Fitting a nanobody to a Calditrichota thioredoxin

Near the end of this thioredoxin from Calditrichota sits an isoleucine that offers a binder two things: a greasy side chain to lean against and a backbone available for hydrogen bonding. Our starting design, a 118-residue nanobody, uses both. The structures and effects described here all come from a prediction model, and real binding may differ.

The target sequence: MEKSNEIFEKINSSALLVAYFSHAECNICKVLRPKVKELVSNYPDVDFLYIDIYENPVLRGQMLVFAVPTIIFFINGREVKRFNRHISIQDITELLNRISGE

The starting nanobody: QVQLVESGGGLVQPGGSLRLSCVASGFTVDDVLLNWFRQAPGKEREFVAGVLFLFDVTYYADSVKGRFTVSRDDAKNTVYLQMNSLKPEDTGVYYCKRLARSGSGPLWGQGTQVTVSS

Predicted starting complex, target first:
């Protein structure tokens, strides 16, 4: 509950935040997570946040995260894009490059 | 080649209005996340407003909500900040900024001075 409030505050205060929703039993998530984290690290003004859906059931419910991995882009707390199922690093890269003017 | 240029600042009385312009060269304003910041003398730059037209997202600092509005002119590749009901606390140099990327750094304009004084 207190951790969920801190997560909500981070999402609402970041100009651009990439939220990575997962859980410990998702093997595909374990492979994909470090790739997404490294990609986002190339953009110093973009925040990356890992969210375990079992540890954060209120947040999962409010964000309507039904599958993992799910990646959500937030701009000042507003969801602008969601990736799930067959997530492509190239698609995420293209979006980040576009909105950063690169 | 890649730049942001602000204009439209000036001296105005409390309650007045100004419209600032941010003209982009070398990229399209519709695609990128742009922020307006301002800096009063002796203070750090503070966030004022942000926009990403690609997703129809605009957002504002609490101190300017309802008074300031972001818009654009696609033909001029320009973002506007309409400032109404101006207060002395709005005085400062106003900058527009594009997000940083590693190796490129953030792109800032040179700023435009807004002075609200009776």
């Amino acid at each position: 509950m207190e951790k969920s409030n801190e997560i909500f505050e981070k999402i609402n205060s970041s100009a651009l935040l990439v939220a990575y929703f997962s859980h410990a039993e998702c093997n595909i998530c374990k492979v994909l997570r470090p790739k997404v984290k490294e990609l986002v690290s190339n953009y110093p003004d973009v925040d990356f946040l890992y969210i375990d859906i079992y540890e954060n059931p209120v947040l999962r419910g409010q964000m309507l995260v039904f599958a993992v991995p799910t990646i959500i882009f937030f701009i000042n707390g507003r969801e602008v894009k969601r990736f799930n199922r067959h997530i492509s690093i190239q698609d995420i890269t293209e979006l980040l490059n576009r909105i950063s003017g690169e | 080649q890649v730049q942001l240029v602000e204009s439209g600042g000036g001296l105005v009385q409390p309650g007045g209005s100004l419209r600032l312009s941010c003209v982009a060269s070398g990229f399209t304003v519709d695609d990128v996340l742009l922020n307006w910041f301002r800096q009063a003398p002796g203070k750090e730059r503070e966030f004022v407003a942000g926009v990403l037209f690609l997703f129809d997202v605009t957002y504002y600092a609490d101190s300017v909500k309802g008074r300031f509005t972001v818009s654009r002119d696609d033909a001029k590749n320009t973002v506007y900040l309409q400032m109404n009901s101006l207060k002395p606390e709005d005085t400062g140099v106003y900058y527009c900024k594009r997000l940083a990327r590693s190796g490129s750094g953030p792109l800032w304009g040179q700023g435009t001075q807004v002075t609200v004084s009776s």

Residues are numbered sequentially along each chain, with no antibody numbering scheme. That isoleucine is the target's I99, and the nanobody's CDR1 and CDR2 loops both reach it. CDR2 also covers the target's strand residues I75, R78 and V80, while CDR3 runs past the more polar N42 to D45 stretch and the tail ending in E102. Each variant is compared with the template, meaning the best design so far.

We begin in CDR1 with L33->A. The leucine rests against the target's A15, and its backbone hydrogen-bonds to that of target I99. Against the template, predicted binding is far weaker. The model cannot place the variant with confidence. Alanine can make the same backbone bond in principle, so the likely loss is the leucine's nonpolar bulk, which may hold this stretch in position.

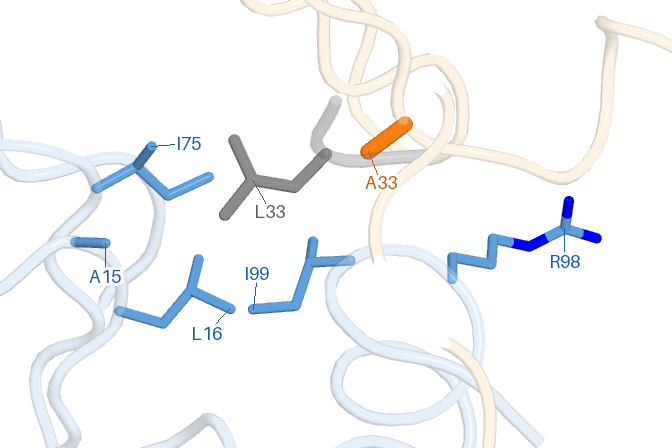
L33->A near target A15 and I99, with the old side chain in gray, the new one in orange and the target's residues in blue. In every panel, a dashed line is a polar contact in that particular model; the text goes by what most predictions agree on, which may be fewer bonds.

In CDR2, F55->S replaces a phenylalanine that lies against the target's V80 and L95. This variant scores as a large loss in predicted affinity. No reliable pose emerges. A small, polar serine is probably a poor way to cover two hydrophobic side chains.

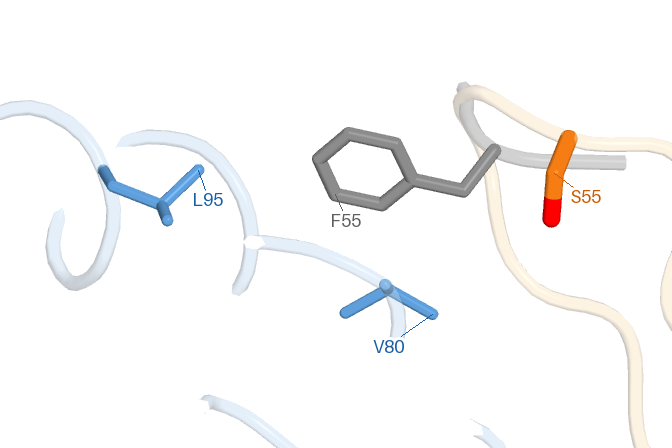
F55->S laid onto the template's pose, beside target V80 and L95.

F55->L puts a nonpolar, aliphatic side chain in place of the same ring over target V80 and L95. Per the model, binding moves sharply downward. The complex is again too uncertain to read. Greasiness alone seems insufficient here, which points to the size or flat shape of the ring.

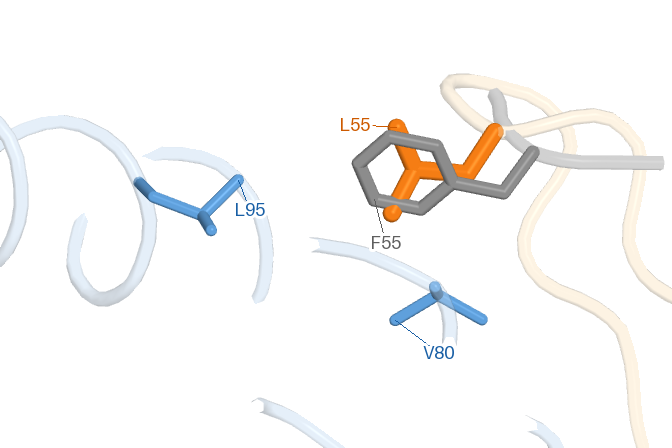
F55->L beside target V80 and L95.

F55->G removes the side chain facing target V80 and L95 altogether. The prediction is much weaker binding than the template's, with no trustworthy placement. Glycine leaves nothing to cover the patch, and it may also loosen the loop.

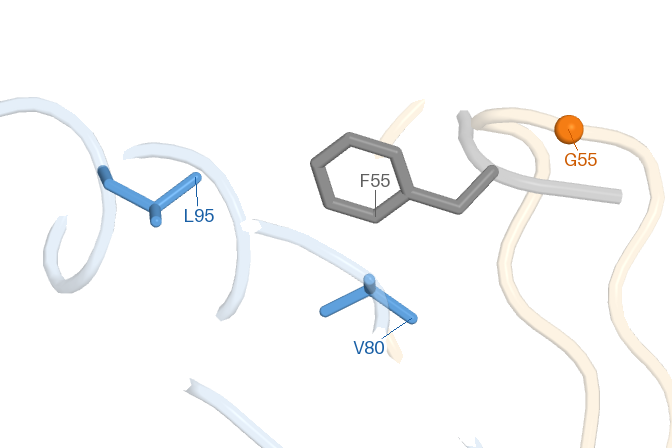
F55->G beside target V80 and L95.

Nearby, L52->Y changes a CDR2 leucine that touches the target's I75 and I99. The result is a large loss in computed affinity. The model finds no convincing arrangement for the pair. A plausible reading is that the space by these isoleucines suits a compact side chain and cannot take a long ring with a polar tip.

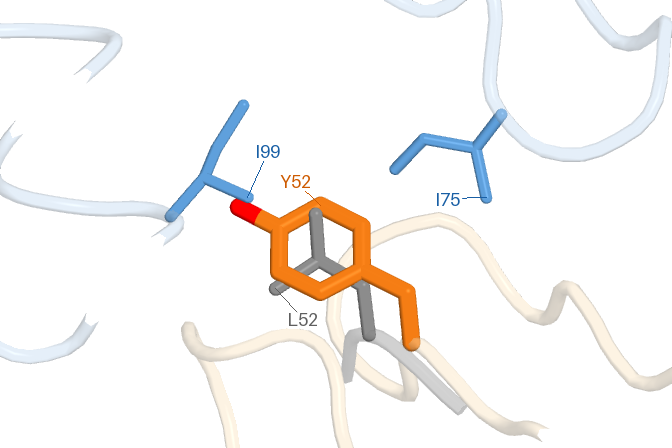
L52->Y with target I75 and I99.

F55->V trades the ring on target V80 and L95 for a short, branched side chain. Modelled binding falls far below the template's, and the pose is uncertain. Serine, leucine, glycine and valine differ in polarity and flexibility, but all are smaller than phenylalanine and none is aromatic. The position appears to need the broad surface of the ring.

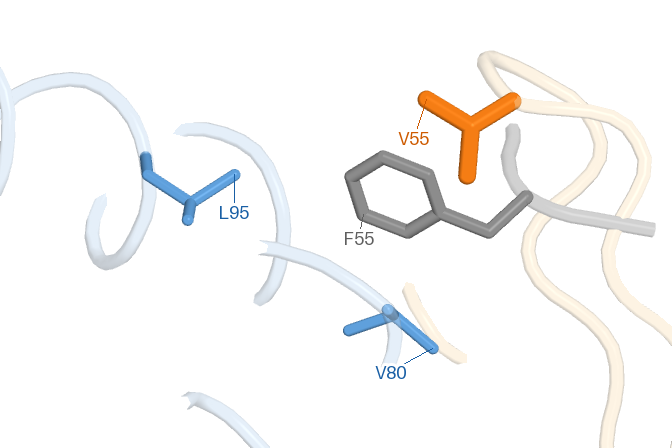
F55->V beside target V80 and L95.

L54->I swaps isomers at a CDR2 position that leans on the target's R98. Compared with the template, it is predicted to be weaker. The isoleucine still touches that arginine, and contacts even appear from binder V32 to target G101 and from binder R101 to target S100. These do not explain the decline, though branching closer to the backbone may suit this part of the loop less well.

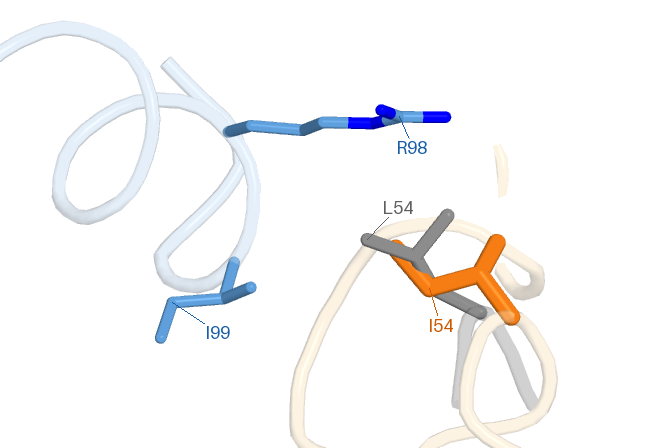
L54->I with target R98 and I99.

In CDR3, L99->Y alters the binder leucine that sits against the target's L16 and D45. Scored against the target, the variant shows a steep loss in predicted affinity. It has no dependable pose to inspect, but tyrosine may simply be too long and rigid for the leucine's space.

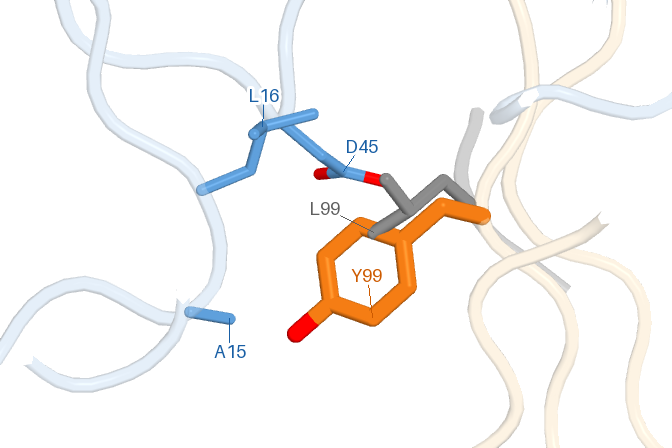
L99->Y near target A15, L16 and D45.

L52->I rearranges the side chain that meets target I75 and I99 without changing its size. Per the model, binding moves upward, and this variant becomes the template. The isoleucine keeps both partners. Around it, binder F55 gains target I75 and lets go of L95, while binder V57 loses I75. The new branching probably lets the hydrophobic cluster settle more comfortably, in keeping with a space that prefers a compact side chain to tyrosine.

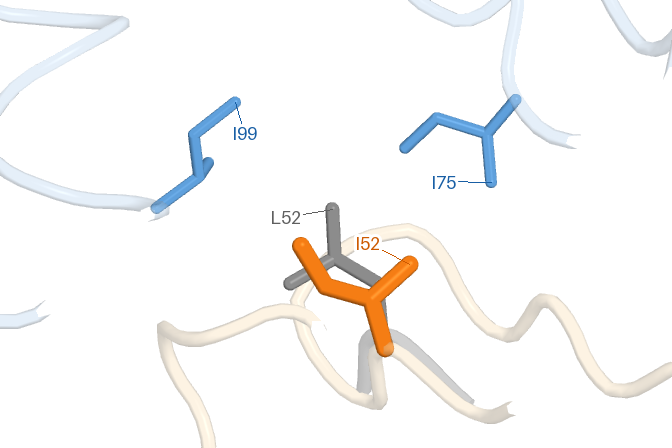
L52->I with target I75 and I99.

F27->N changes a CDR1 phenylalanine that only grazes the target's G101. Against the new template, predicted binding is far weaker. The model no longer settles on a pose. So faint a contact can hardly account for this, but a ring at this position often tucks into the nanobody itself and supports CDR1, a job asparagine would do poorly.

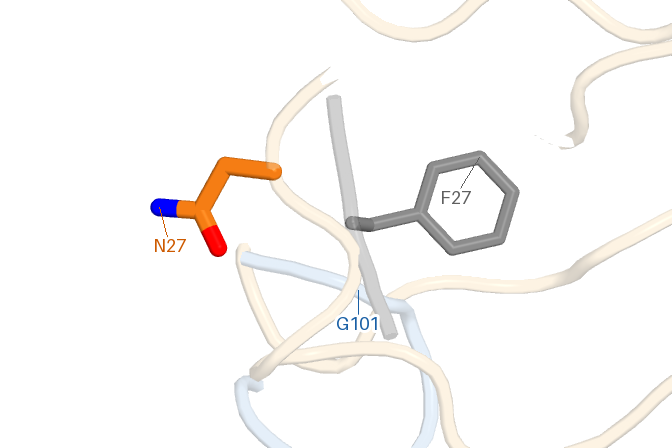
F27->N laid onto the template's pose, near target G101.

L99->W enlarges the binder leucine that now touches the target's D45 and S100. The outcome is a large loss in expected affinity. Tryptophan reaches target A15, L16, D45 and V46, and binder F55 regains L95. However, binder A100 loses both its contact with target P44 and its backbone hydrogen bond to D45, and binder R98 no longer rests against target S100. The big ring seems to win its contacts by displacing its CDR3 neighbors, as tyrosine may also have done.

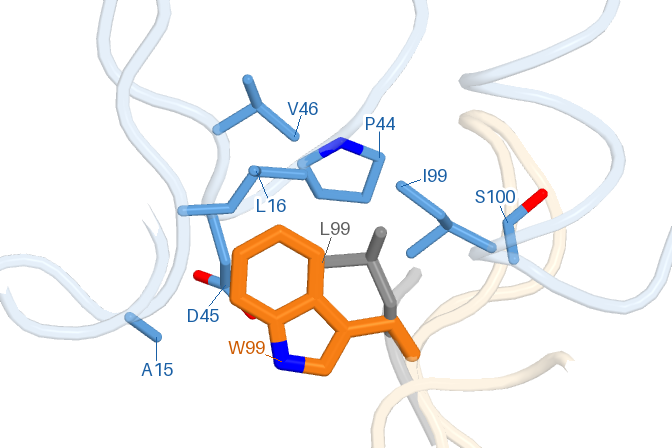
L99->W among target A15, L16, D45, V46 and S100.

Next door, A100->S adds a hydroxyl to the binder alanine that touches target P44 and hydrogen-bonds through its backbone to D45. Modelled binding rises, so this mutation joins L52->I in the template. The serine only brushes the target's Y43, P44 and S100, and the bond to D45 is no longer seen. Binder R101 gains a contact with target N42 and gives up a hydrogen bond to N97. The contacts offer no clear reason for the gain, although a small polar residue may suit this polar edge.

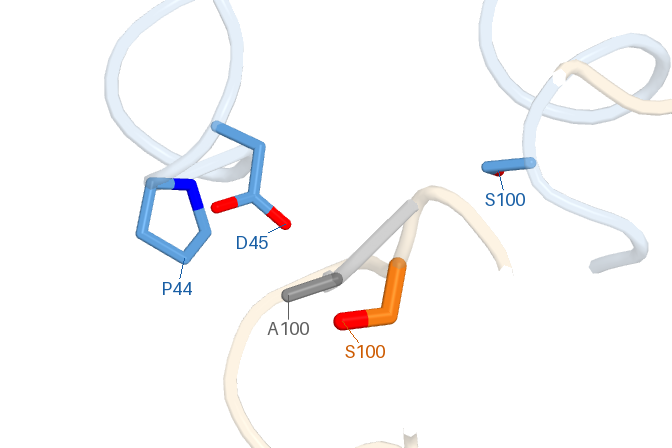
A100->S near the target's P44, D45 and S100.

Back in CDR1, V32->A trims a valine that presses against the target's I99. Relative to the template, the prediction is weaker binding. Alanine makes only glancing contact with target R98 through G101. Binder F27 moves closer to target G101 and binder F55 reaches target I99, while binder R101 loses N42. These shifts apparently do not make up for the valine's firmer hydrophobic contact.

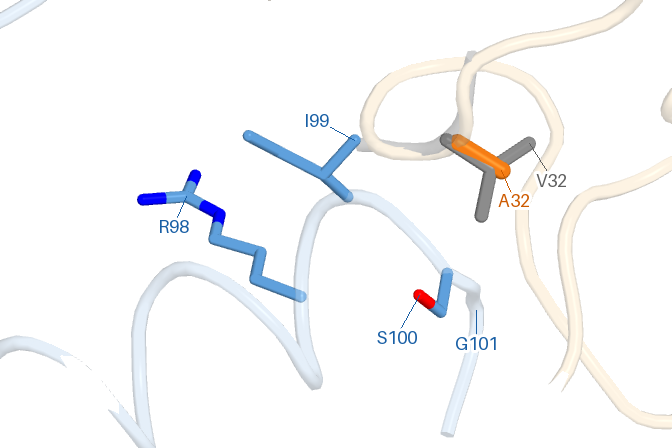
V32->A beside target R98, I99, S100 and G101.

V57->L lengthens a CDR2 side chain that rests on the target's R78. This variant shows essentially no change in predicted affinity, and the template keeps its valine. Leucine touches target I75 as well as R78. Binder F55 picks up target I99 and binder L99 picks up L16, while binder V32 slides from target I99 to S100. There seems to be room for the extra carbon, but no net benefit from the reshuffling.

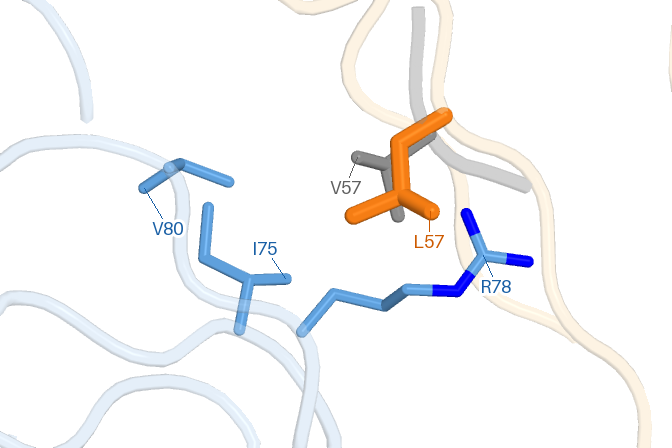
V57->L with target I75, R78 and V80.

S104->Y replaces a CDR3 serine that hydrogen-bonds to the target's E102. Per the model, binding stays about level, and the mutation is not carried forward. Tyrosine makes no lasting contact with the target, and binder R101 loses N42. The serine's hydrogen bond is probably worth little, as is common for bonds that must compete with water at the rim of an interface.

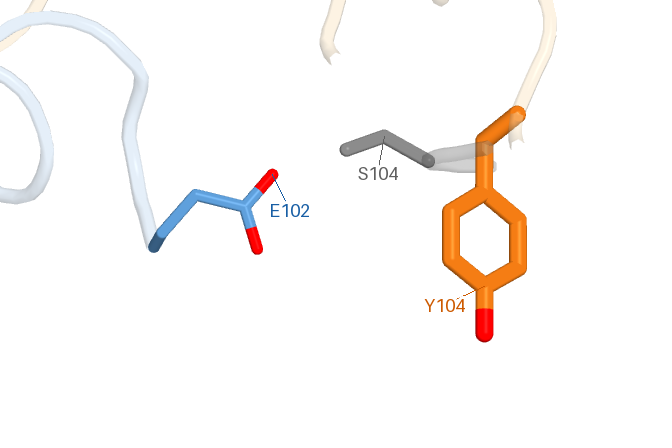
S104->Y near target E102.

F27->T puts a small, branched, polar residue in place of the ring that skims target G101. Predicted binding is much weaker than the template's, and the variant cannot be placed reliably. As with asparagine, the slight target contact does not explain it. Both results fit the idea that the phenylalanine helps shape CDR1.

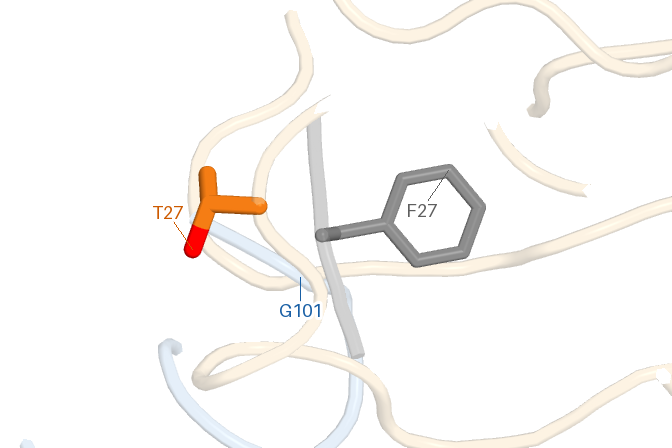
F27->T laid onto the template's pose, near target G101.

R98->Y changes the binder's own R98, in CDR3, which lies against target S100, hydrogen-bonds to its backbone and forms a salt bridge with E102. The computed affinity takes a large loss. The pose becomes uncertain. Tyrosine has neither the positive charge nor the flexible reach of arginine, and both are likely to matter for holding the target's acidic tail.

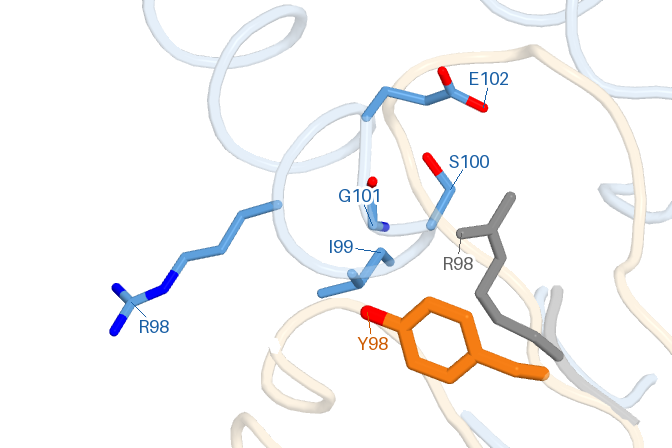
R98->Y laid onto the template's pose, beside the target's R98 through E102.

L99->P alters the binder leucine that, in this template, touches the target's D45, V46, I99 and S100. Modelled binding drops a long way, and no credible complex forms. Proline shortens the side chain, removes a backbone NH and constrains the loop. Taken with tyrosine and tryptophan, this suggests that the position needs leucine's moderate size and adaptable shape.

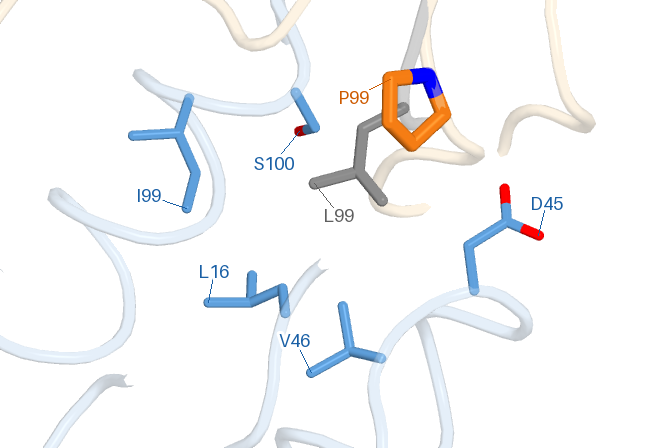
L99->P laid onto the template's pose, among target L16, D45, V46, I99 and S100.

S100->Y puts a ring on the binder position that lightly touches the target's Y43, P44 and S100. Against the template, it is predicted to be far weaker. The tyrosine finds no steady partner, and binder R98 loses its salt bridge to target E102. Where alanine and serine both fit, a bulky residue probably forces CDR3 out of position.

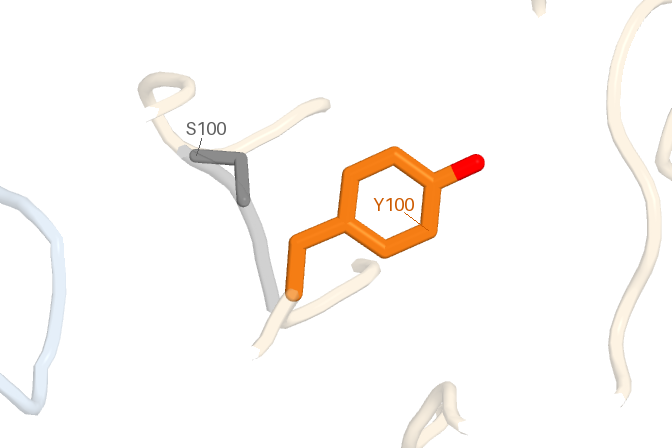
S100->Y with the old binder laid onto the new pose, where no target residue is close enough to be drawn.

The best design overall carries L52->I + A100->S. Its predicted binding is far better than the starting nanobody's, although the model is only moderately confident in the interface.

The final sequence: QVQLVESGGGLVQPGGSLRLSCVASGFTVDDVLLNWFRQAPGKEREFVAGVIFLFDVTYYADSVKGRFTVSRDDAKNTVYLQMNSLKPEDTGVYYCKRLSRSGSGPLWGQGTQVTVSS

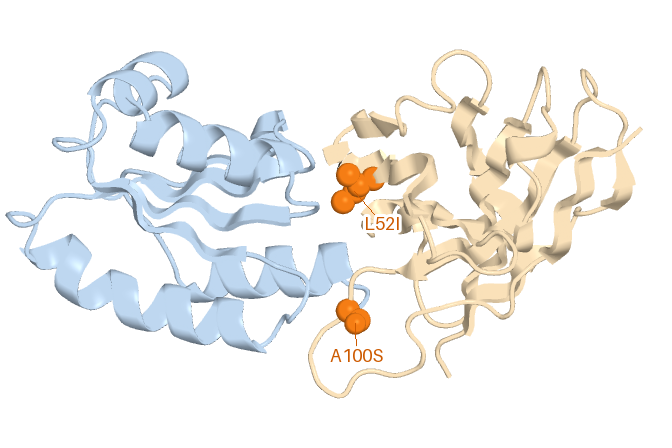
The whole final complex, with the target in pale blue, the binder in pale orange and the side chains that differ from the start as orange spheres.

What the predictions favor for this target is a closely fitted hydrophobic cover over its A15, I75, V80 and I99. On the binder, that means valine over alanine at 32, leucine over alanine at 33, compact isoleucine at 52 and the phenylalanine ring at 55. Leucine is preferred to isoleucine at 54, against the target's R98, and phenylalanine is worth keeping at 27 despite its slight contact. Position 57 accepts valine or leucine.

On the polar side, the predictions favor a binder arginine at 98 to pair with target E102, leucine at 99 beside target D45, and a small residue at 100, with serine the best of those tried. Position 104 is more forgiving. The salt bridges from binder D31 to target R98 and from binder K97 to target D45 appear in both the starting and final models, but their value is untested. The changes to avoid, by these predictions, are shrinking binder positions 27, 32, 33 or 55, losing the arginine at 98, putting proline at 99, and forcing large aromatic rings into 52, 99 or 100.